# Reading an antibody interface, change by change

An arginine set between a pair of prolines and a lysine marks this site on alanine racemase from Gammaproteobacteria. The binder is an antibody Fv, numbered sequentially along each chain. Nothing here is measured: structures and outcomes alike are computed.

Target: MAGIATEDSICSGHDGFPPRKAVEGDASFIINGIPAHVDGMAWDFHSKPDNPPHNGVGIGEGSFFINGKPACLIGSPVSCGSVIATGDESFNIAG

Starting design: VH: QVQLKESGPGLVAPSQSLSITCTVSGFSLTDNNVSWIRQPPGKGLEWLGVIWFAGDSEYNSAFLSRLSISKDNSKSQVFLKMNSLQTDDTAIYYCVRDQRRRLDVWGAGTTVTVSS VL: DVLMTQTPLSLPVSLGDQASISCRSSQSLQYSDGNYSLEWYLQKPGQSPQLLIYKASNRFSGVPDRFSGSGSGTDFTLKINRVEAEDLGLYYCFQNLYLPPTFGGGTKLEIK

Folding the sequences together gives this model.
Amino acid sequence: MAGIATEDSICSGHDGFPPRKAVEGDASFIINGIPAHVDGMAWDFHSKPDNPPHNGVGIGEGSFFINGKPACLIGSPVSCGSVIATGDESFNIAG
Amino acid sequence: QVQLKESGPGLVAPSQSLSITCTVSGFSLTDNNVSWIRQPPGKGLEWLGVIWFAGDSEYNSAFLSRLSISKDNSKSQVFLKMNSLQTDDTAIYYCVRDQRRRLDVWGAGTTVTVSS
Amino acid sequence: DVLMTQTPLSLPVSLGDQASISCRSSQSLQYSDGNYSLEWYLQKPGQSPQLLIYKASNRFSGVPDRFSGSGSGTDFTLKINRVEAEDLGLYYCFQNLYLPPTFGGGTKLEIK
């Protein structure tokens, strides 16, 4: 069981790159006033000294779909190497 | 009632440092980013940098050597410091909430004049 | 840095006219999901800028439907269907896909 990711979710960061927020959500599926974050949706860019900035997309791999795309959850990967660290724990996806 | 309010010195002599405080209300700096933007008289908008919710900062490379941005989350304050001011640093300085790659709420701005 | 070129620099209109403002970027603003990271801001006389359009075509909350954004790749347009007095001021396009984020040079919408 893991809570659903939203457009206000925060990632863990990776390899010394600081945490960032999601920048997208699906406005047709709102949890506590915040759109859900699904597979392929963008995250803000991050950087560290001597490294170019980059960003990633959430990777939804579960069985719960919103408009044909799997939802991202707390613990889901971000394509840059981060994991999704926060979300809405009142909406949980069971296996 | 999301608000940002800049407080700066008004007049600064050349070669001196600029310090501006942005006080925010209606949102938390632990959940939100704040960007700094300036507008020289009769000119367009120029992005200076951002402080991310995580506490790290990113700067426009044109200002990297003389600009620093910091914050105090508990006081809801963001600080801009710029060294080695010249007359072409005269501008209105804005702090702006930067969320989801959007500059959605702007402060009223504070005018800084660099003059002898 | 991504160069944002706005035309025209000054756009004189009569009230009720349709207005069209162009913005071109030196690089594609298309994100991997097909959306465009381009915004439009209005600075009314004596005021701070305010967000009008995000992702090239989405109106921000409270923005009248006479404003519309369009475009793709490197070429973007803001249209005002029937200009009202409150629409007068400086218009800026803005990209926030590449660091540093950059503004266009501005377009002054003013009475003919």

That arginine, target R20, initially meets heavy-chain W52, F53 and D56. Each mutant is compared with the reference, the best design so far.

## Mutant 1

Q: Does heavy-chain F53I/A54E retain less predicted affinity than the reference?

A: Yes, less, and it cannot be placed reliably. In the reference, F53 lies against target I10, P19, R20 and K21, while A54 grazes P18, P19 and R20. Isoleucine may cover that surface poorly, or glutamate may be unwelcome beside the prolines.

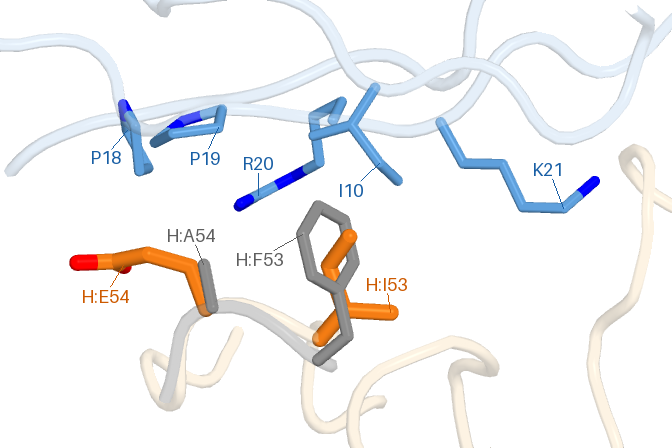
Heavy-chain F53I/A54E by target I10 and P18 to K21, with old side chains gray, new ones orange and target residues blue. Throughout, dashed lines are the polar contacts of just the one model drawn; some don't hold up in repeat predictions, and the text doesn't count them.

## Mutant 2

Q: Briefly, what is the expected effect of heavy-chain W52Y/F53L with light-chain P101G?

A: Diminished binding, with an uncertain pose. W52 normally covers target R20, D44 and F45, so shrinking it alongside F53 plausibly costs packing. P101 has no lasting contact, though glycine could loosen its loop.

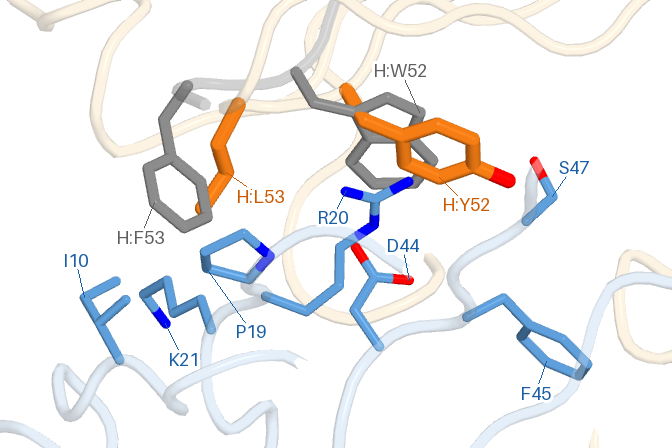
Heavy-chain W52Y/F53L near target I10, R20, D44 and F45.

## Mutant 3

Q: Does heavy-chain D31L with light-chain Y31F/K55A strengthen or weaken the modelled complex?

A: It weakens it, leaving no dependable pose. In the reference, D31 makes a backbone hydrogen bond to target K21, Y31 brushes target A42 and N55, and K55 pairs with target E24. Alanine cannot make that salt bridge, one possible cause.

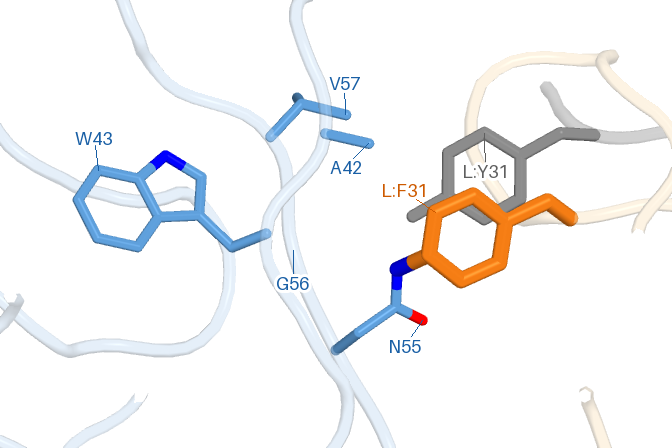
Light-chain Y31F near target A42 and N55.

## Mutant 4

Q: Does heavy-chain D56N with light-chain Y31M/N96D retain less predicted affinity?

A: Yes, and its placement is unclear. D56 rests against target P18 and forms a salt bridge with R20, which neutral asparagine cannot reproduce. Y31 and N96 touch the target only lightly, making the lost charge a reasonable suspect.

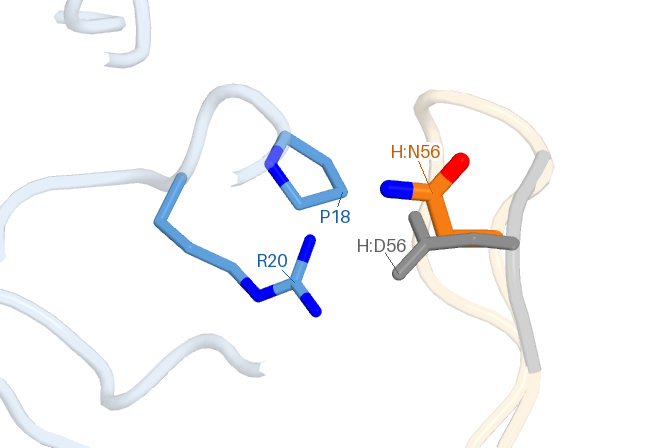
Heavy-chain D56N, overlaid on the reference pose, by target P18 and R20.

## Mutant 5

Q: What effect is expected from heavy-chain A54V/E58Y with light-chain Y31L?

A: Greatly enhanced binding, and this becomes the reference. V54 settles against target P19. Position 58 trades a hydrogen bond to target S47 for packing against P53, while L31 merely brushes target E24. Nonpolar contact with proline rings may explain the gain, though no change is tested alone.

Nearby, heavy-chain W52 switches from packing to hydrogen bonding with target D44. Heavy-chain F53 loses target P19, and heavy-chain R101 loses its bond to the target W43 backbone.

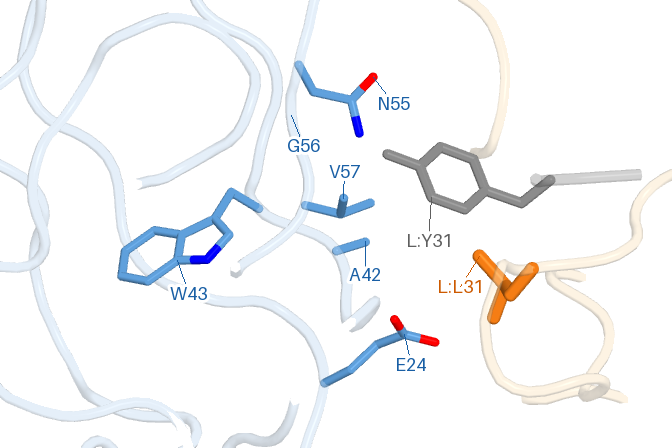
Light-chain Y31L near target E24, A42 and N55.

## Mutant 6

Q: Does heavy-chain R100S with light-chain L99W strengthen or weaken the modelled complex?

A: It weakens it sharply, and no reliable pose emerges. R100 forms salt bridges with target E7 and D8 and lies along V23; serine has neither the charge nor the reach. Tryptophan may also crowd target F45 and P53, where L99 sits.

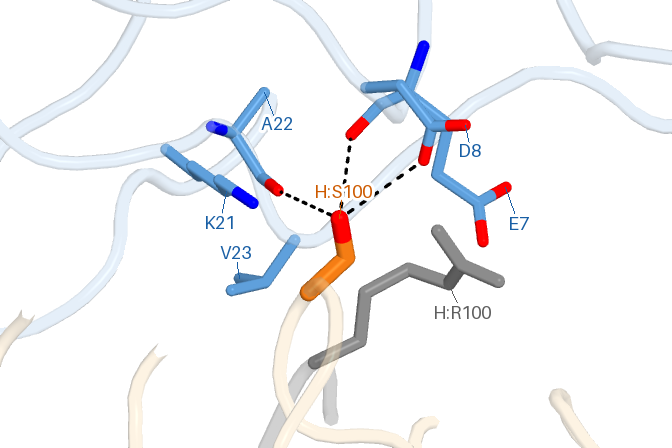
Heavy-chain R100S near target E7, D8 and V23.

## Mutant 7

Q: Does heavy-chain F53G with light-chain D33N retain less predicted affinity?

A: Yes, far less. Light-chain N33 replaces a like-charge encounter with target E24 by a hydrogen bond, and heavy-chain N33 gains one to target D44. But G53 gives up the ring's contacts with target I10, R20 and K21, which probably outweighs those gains.

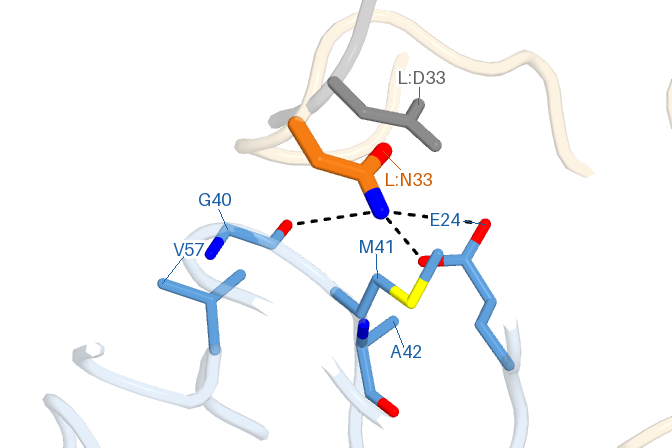
Light-chain D33N near target E24, with the old binder overlaid on the new pose.

## Mutant 8

Q: How is light-chain D33I/K55R expected to affect binding?

A: Hardly at all, so the reference stays. I33 removes the negative charge near target E24 but finds no steady partner. K55 by now only grazes E24, and R55 likewise skims target V23 to G25. Light-chain L31 gains packing against target V23 and A42, without evident benefit.

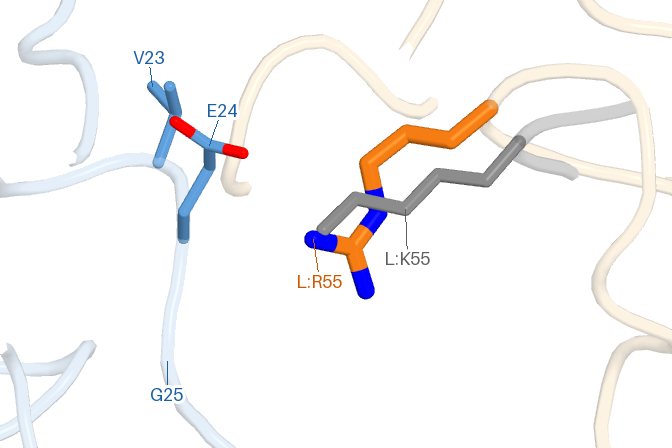
Light-chain K55R beside target V23, E24 and G25.

## Mutant 9

Q: Does heavy-chain F53I/R100Y strengthen or weaken the modelled complex?

A: It weakens it greatly, and the pose is unresolved. Tyrosine offers bulk but cannot replace arginine's salt bridges to target E7 and D8. The ring against target I10, R20 and K21 goes too, so either loss could be responsible.

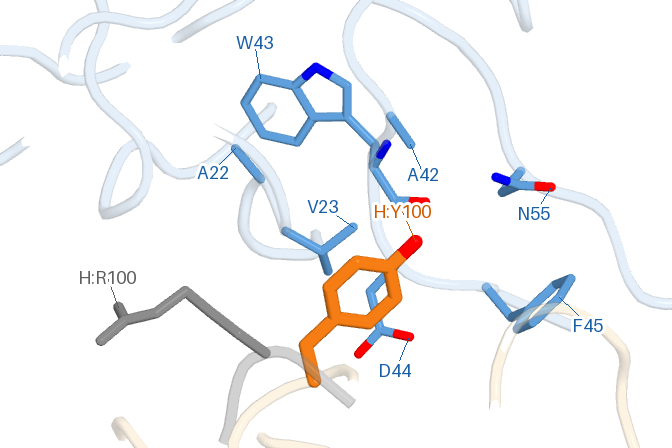
Heavy-chain R100Y, overlaid on the reference pose, near target V23, D44 and F45.

## Mutant 10

Q: Does heavy-chain D31Y with light-chain L31H/L97M retain less predicted affinity?

A: Yes, much less. Heavy-chain Y31 keeps the backbone bond to target K21, bonds to the D8 backbone, and lies against D8, I10 and K21. Light-chain position 31 shifts its faint contact from target E24 to A42, and position 97 still brushes target F45. Heavy-chain W52 loses its packing with F45, but the contacts do not readily explain so large a drop.

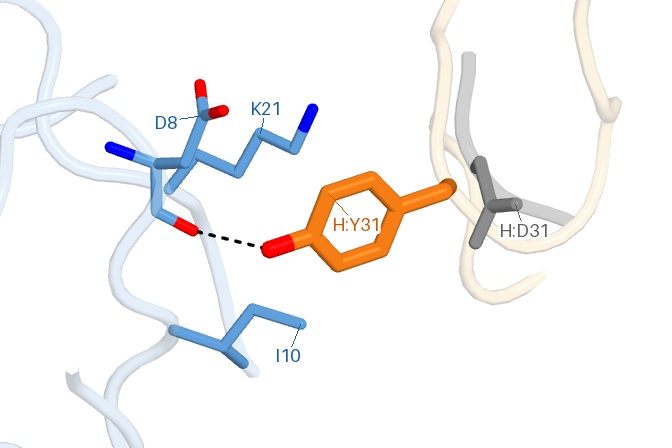
Heavy-chain D31Y beside target D8, I10 and K21.

## Mutant 11

Q: What should heavy-chain D56G with light-chain L99W do to predicted binding?

A: Diminish it greatly, with no trustworthy pose. Glycine removes the side chain that meets target P18 and R20, while tryptophan may again be too large beside target F45 and P53. The effects cannot be separated.

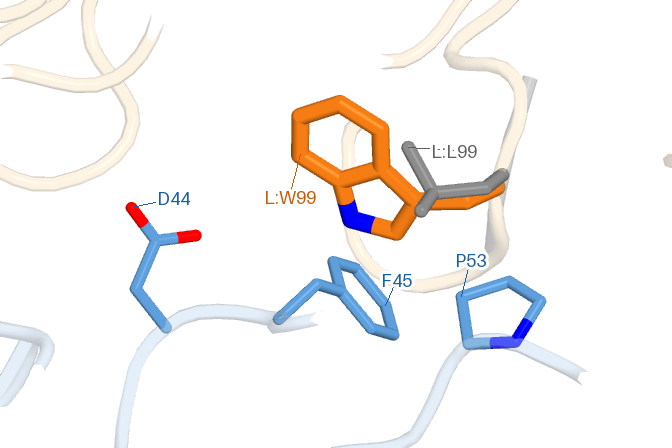
Light-chain L99W, overlaid on the reference pose, near target F45 and P53.

## Mutant 12

Q: Does heavy-chain D56F/S57A strengthen or weaken the modelled complex?

A: It weakens it severely, leaving the placement in doubt. S57 has no steady target contact, which points toward D56. Like asparagine and glycine, phenylalanine lacks the charge to pair with target R20.

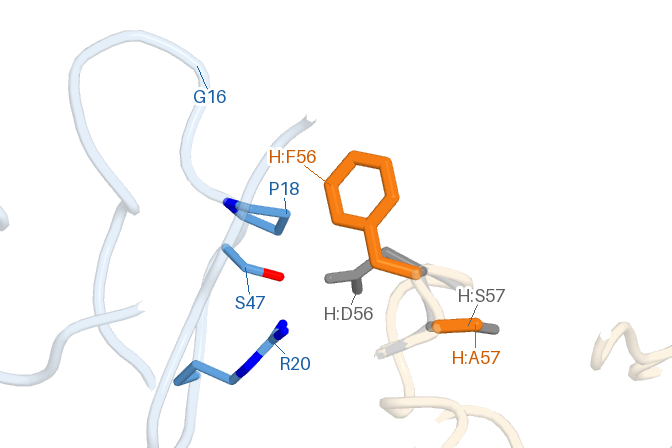
Heavy-chain D56F/S57A, overlaid on the reference pose, near target P18, R20 and S47.

## Mutant 13

Q: Does light-chain D33E/L97V retain less predicted affinity?

A: No, it holds more and becomes the reference. D33 sits near the like-charged target E24, whereas the longer glutamate reaches target K69 for a salt bridge, a plausible source of the gain. V97, like leucine, only grazes target F45. Heavy-chain R101 regains its bond to the target W43 backbone, and light-chain L31 settles against target A42.

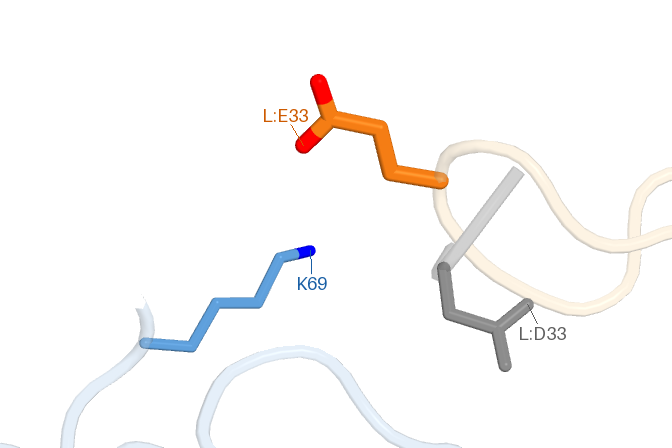
Light-chain D33E by target K69, with the old binder overlaid on the new pose.

## Mutant 14

Q: What is the expected effect of heavy-chain D31N with light-chain L31Y?

A: Diminished binding. N31 keeps the backbone bond to target K21 and adds another hydrogen bond there. Y31 keeps leucine's contacts with target E24 and A42 and bonds to E24, but light-chain S32 loses its own bond to that glutamate. This exchange, or the charge lost near K21, may account for the decline.

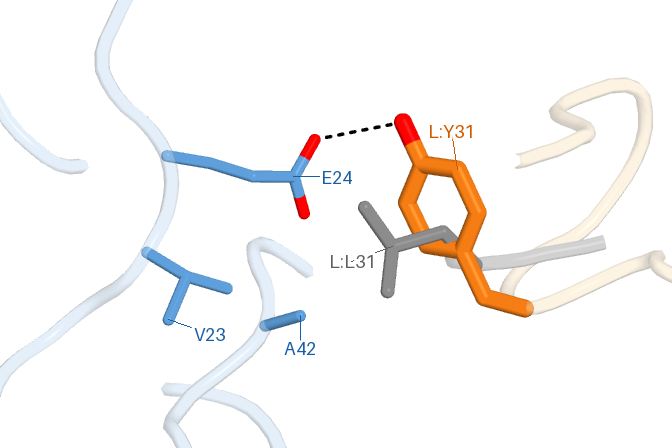
Light-chain L31Y near target V23, E24 and A42.

## Mutant 15

Q: Does light-chain N35S/L99Y strengthen or weaken the modelled complex?

A: It strengthens it, giving a new reference. N35 by now scarcely reaches target E24, but S35 hydrogen bonds to it. Y99 meets target F45 and P53 as leucine does, perhaps fitting their rings better. The gain comes despite heavy-chain W52 losing its packing with F45 and heavy-chain R101 losing its bond to the target W43 backbone.

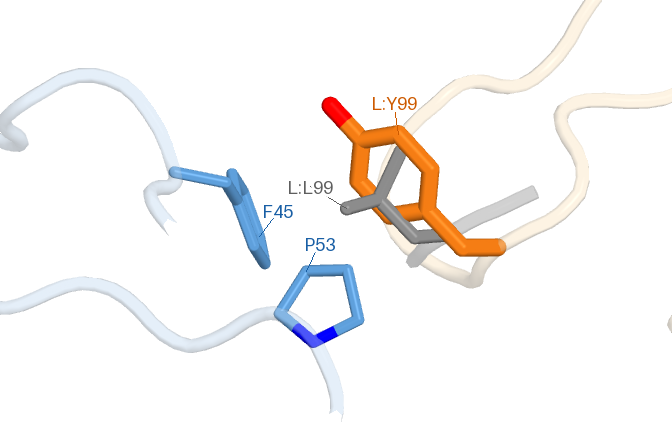
Light-chain L99Y beside target F45 and P53.

## Mutant 16

Q: Does heavy-chain F53D/Y58T with light-chain E33D retain less predicted affinity?

A: Yes, far less, with no credible pose. Two rings disappear: F53 from target I10, R20 and K21, and Y58 from target S47 and P53. E33 only skims target K69 in this reference, so lost packing seems the likelier cause.

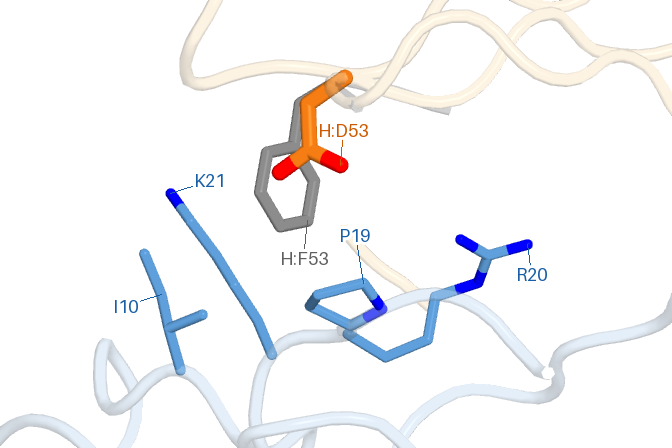
Heavy-chain F53D, overlaid on the reference pose, near target I10, R20 and K21.

## What the target wants

The best design is mutant 15, carrying heavy-chain A54V/E58Y and light-chain Y31L/D33E/N35S/L97V/L99Y. Its interface is modelled with confidence, and its predicted binding is far better than the start's.

Final design: VH: QVQLKESGPGLVAPSQSLSITCTVSGFSLTDNNVSWIRQPPGKGLEWLGVIWFVGDSYYNSAFLSRLSISKDNSKSQVFLKMNSLQTDDTAIYYCVRDQRRRLDVWGAGTTVTVSS VL: DVLMTQTPLSLPVSLGDQASISCRSSQSLQLSEGSYSLEWYLQKPGQSPQLLIYKASNRFSGVPDRFSGSGSGTDFTLKINRVEAEDLGLYYCFQNVYYPPTFGGGTKLEIK

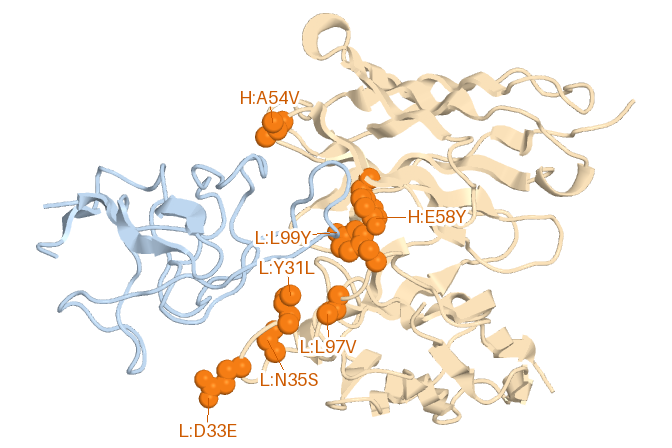
The final complex, with the target pale blue, the binder pale orange and changed side chains as orange spheres.

On the heavy chain, the predictions favor complementary charges: D56 for target R20, R100 for target E7 and D8, and the untested R101 for target D44. Around these they favor broad rings at W52 and F53, valine at 54 against target P19, and tyrosine at 58 against target P53.

On the light chain, they favor Y99 against target F45 and P53, L31 beside target A42, and S32, S35 and K55 as polar partners for target E24. Glutamate is retained at 33, though its contact with target K69 ends up faint.

The predictions argue against replacing heavy-chain D31, F53, D56 or R100, and against tryptophan at light-chain 99. Every mutant tries several changes together, so these preferences remain inferences, and extra contacts alone do not ensure better predicted binding.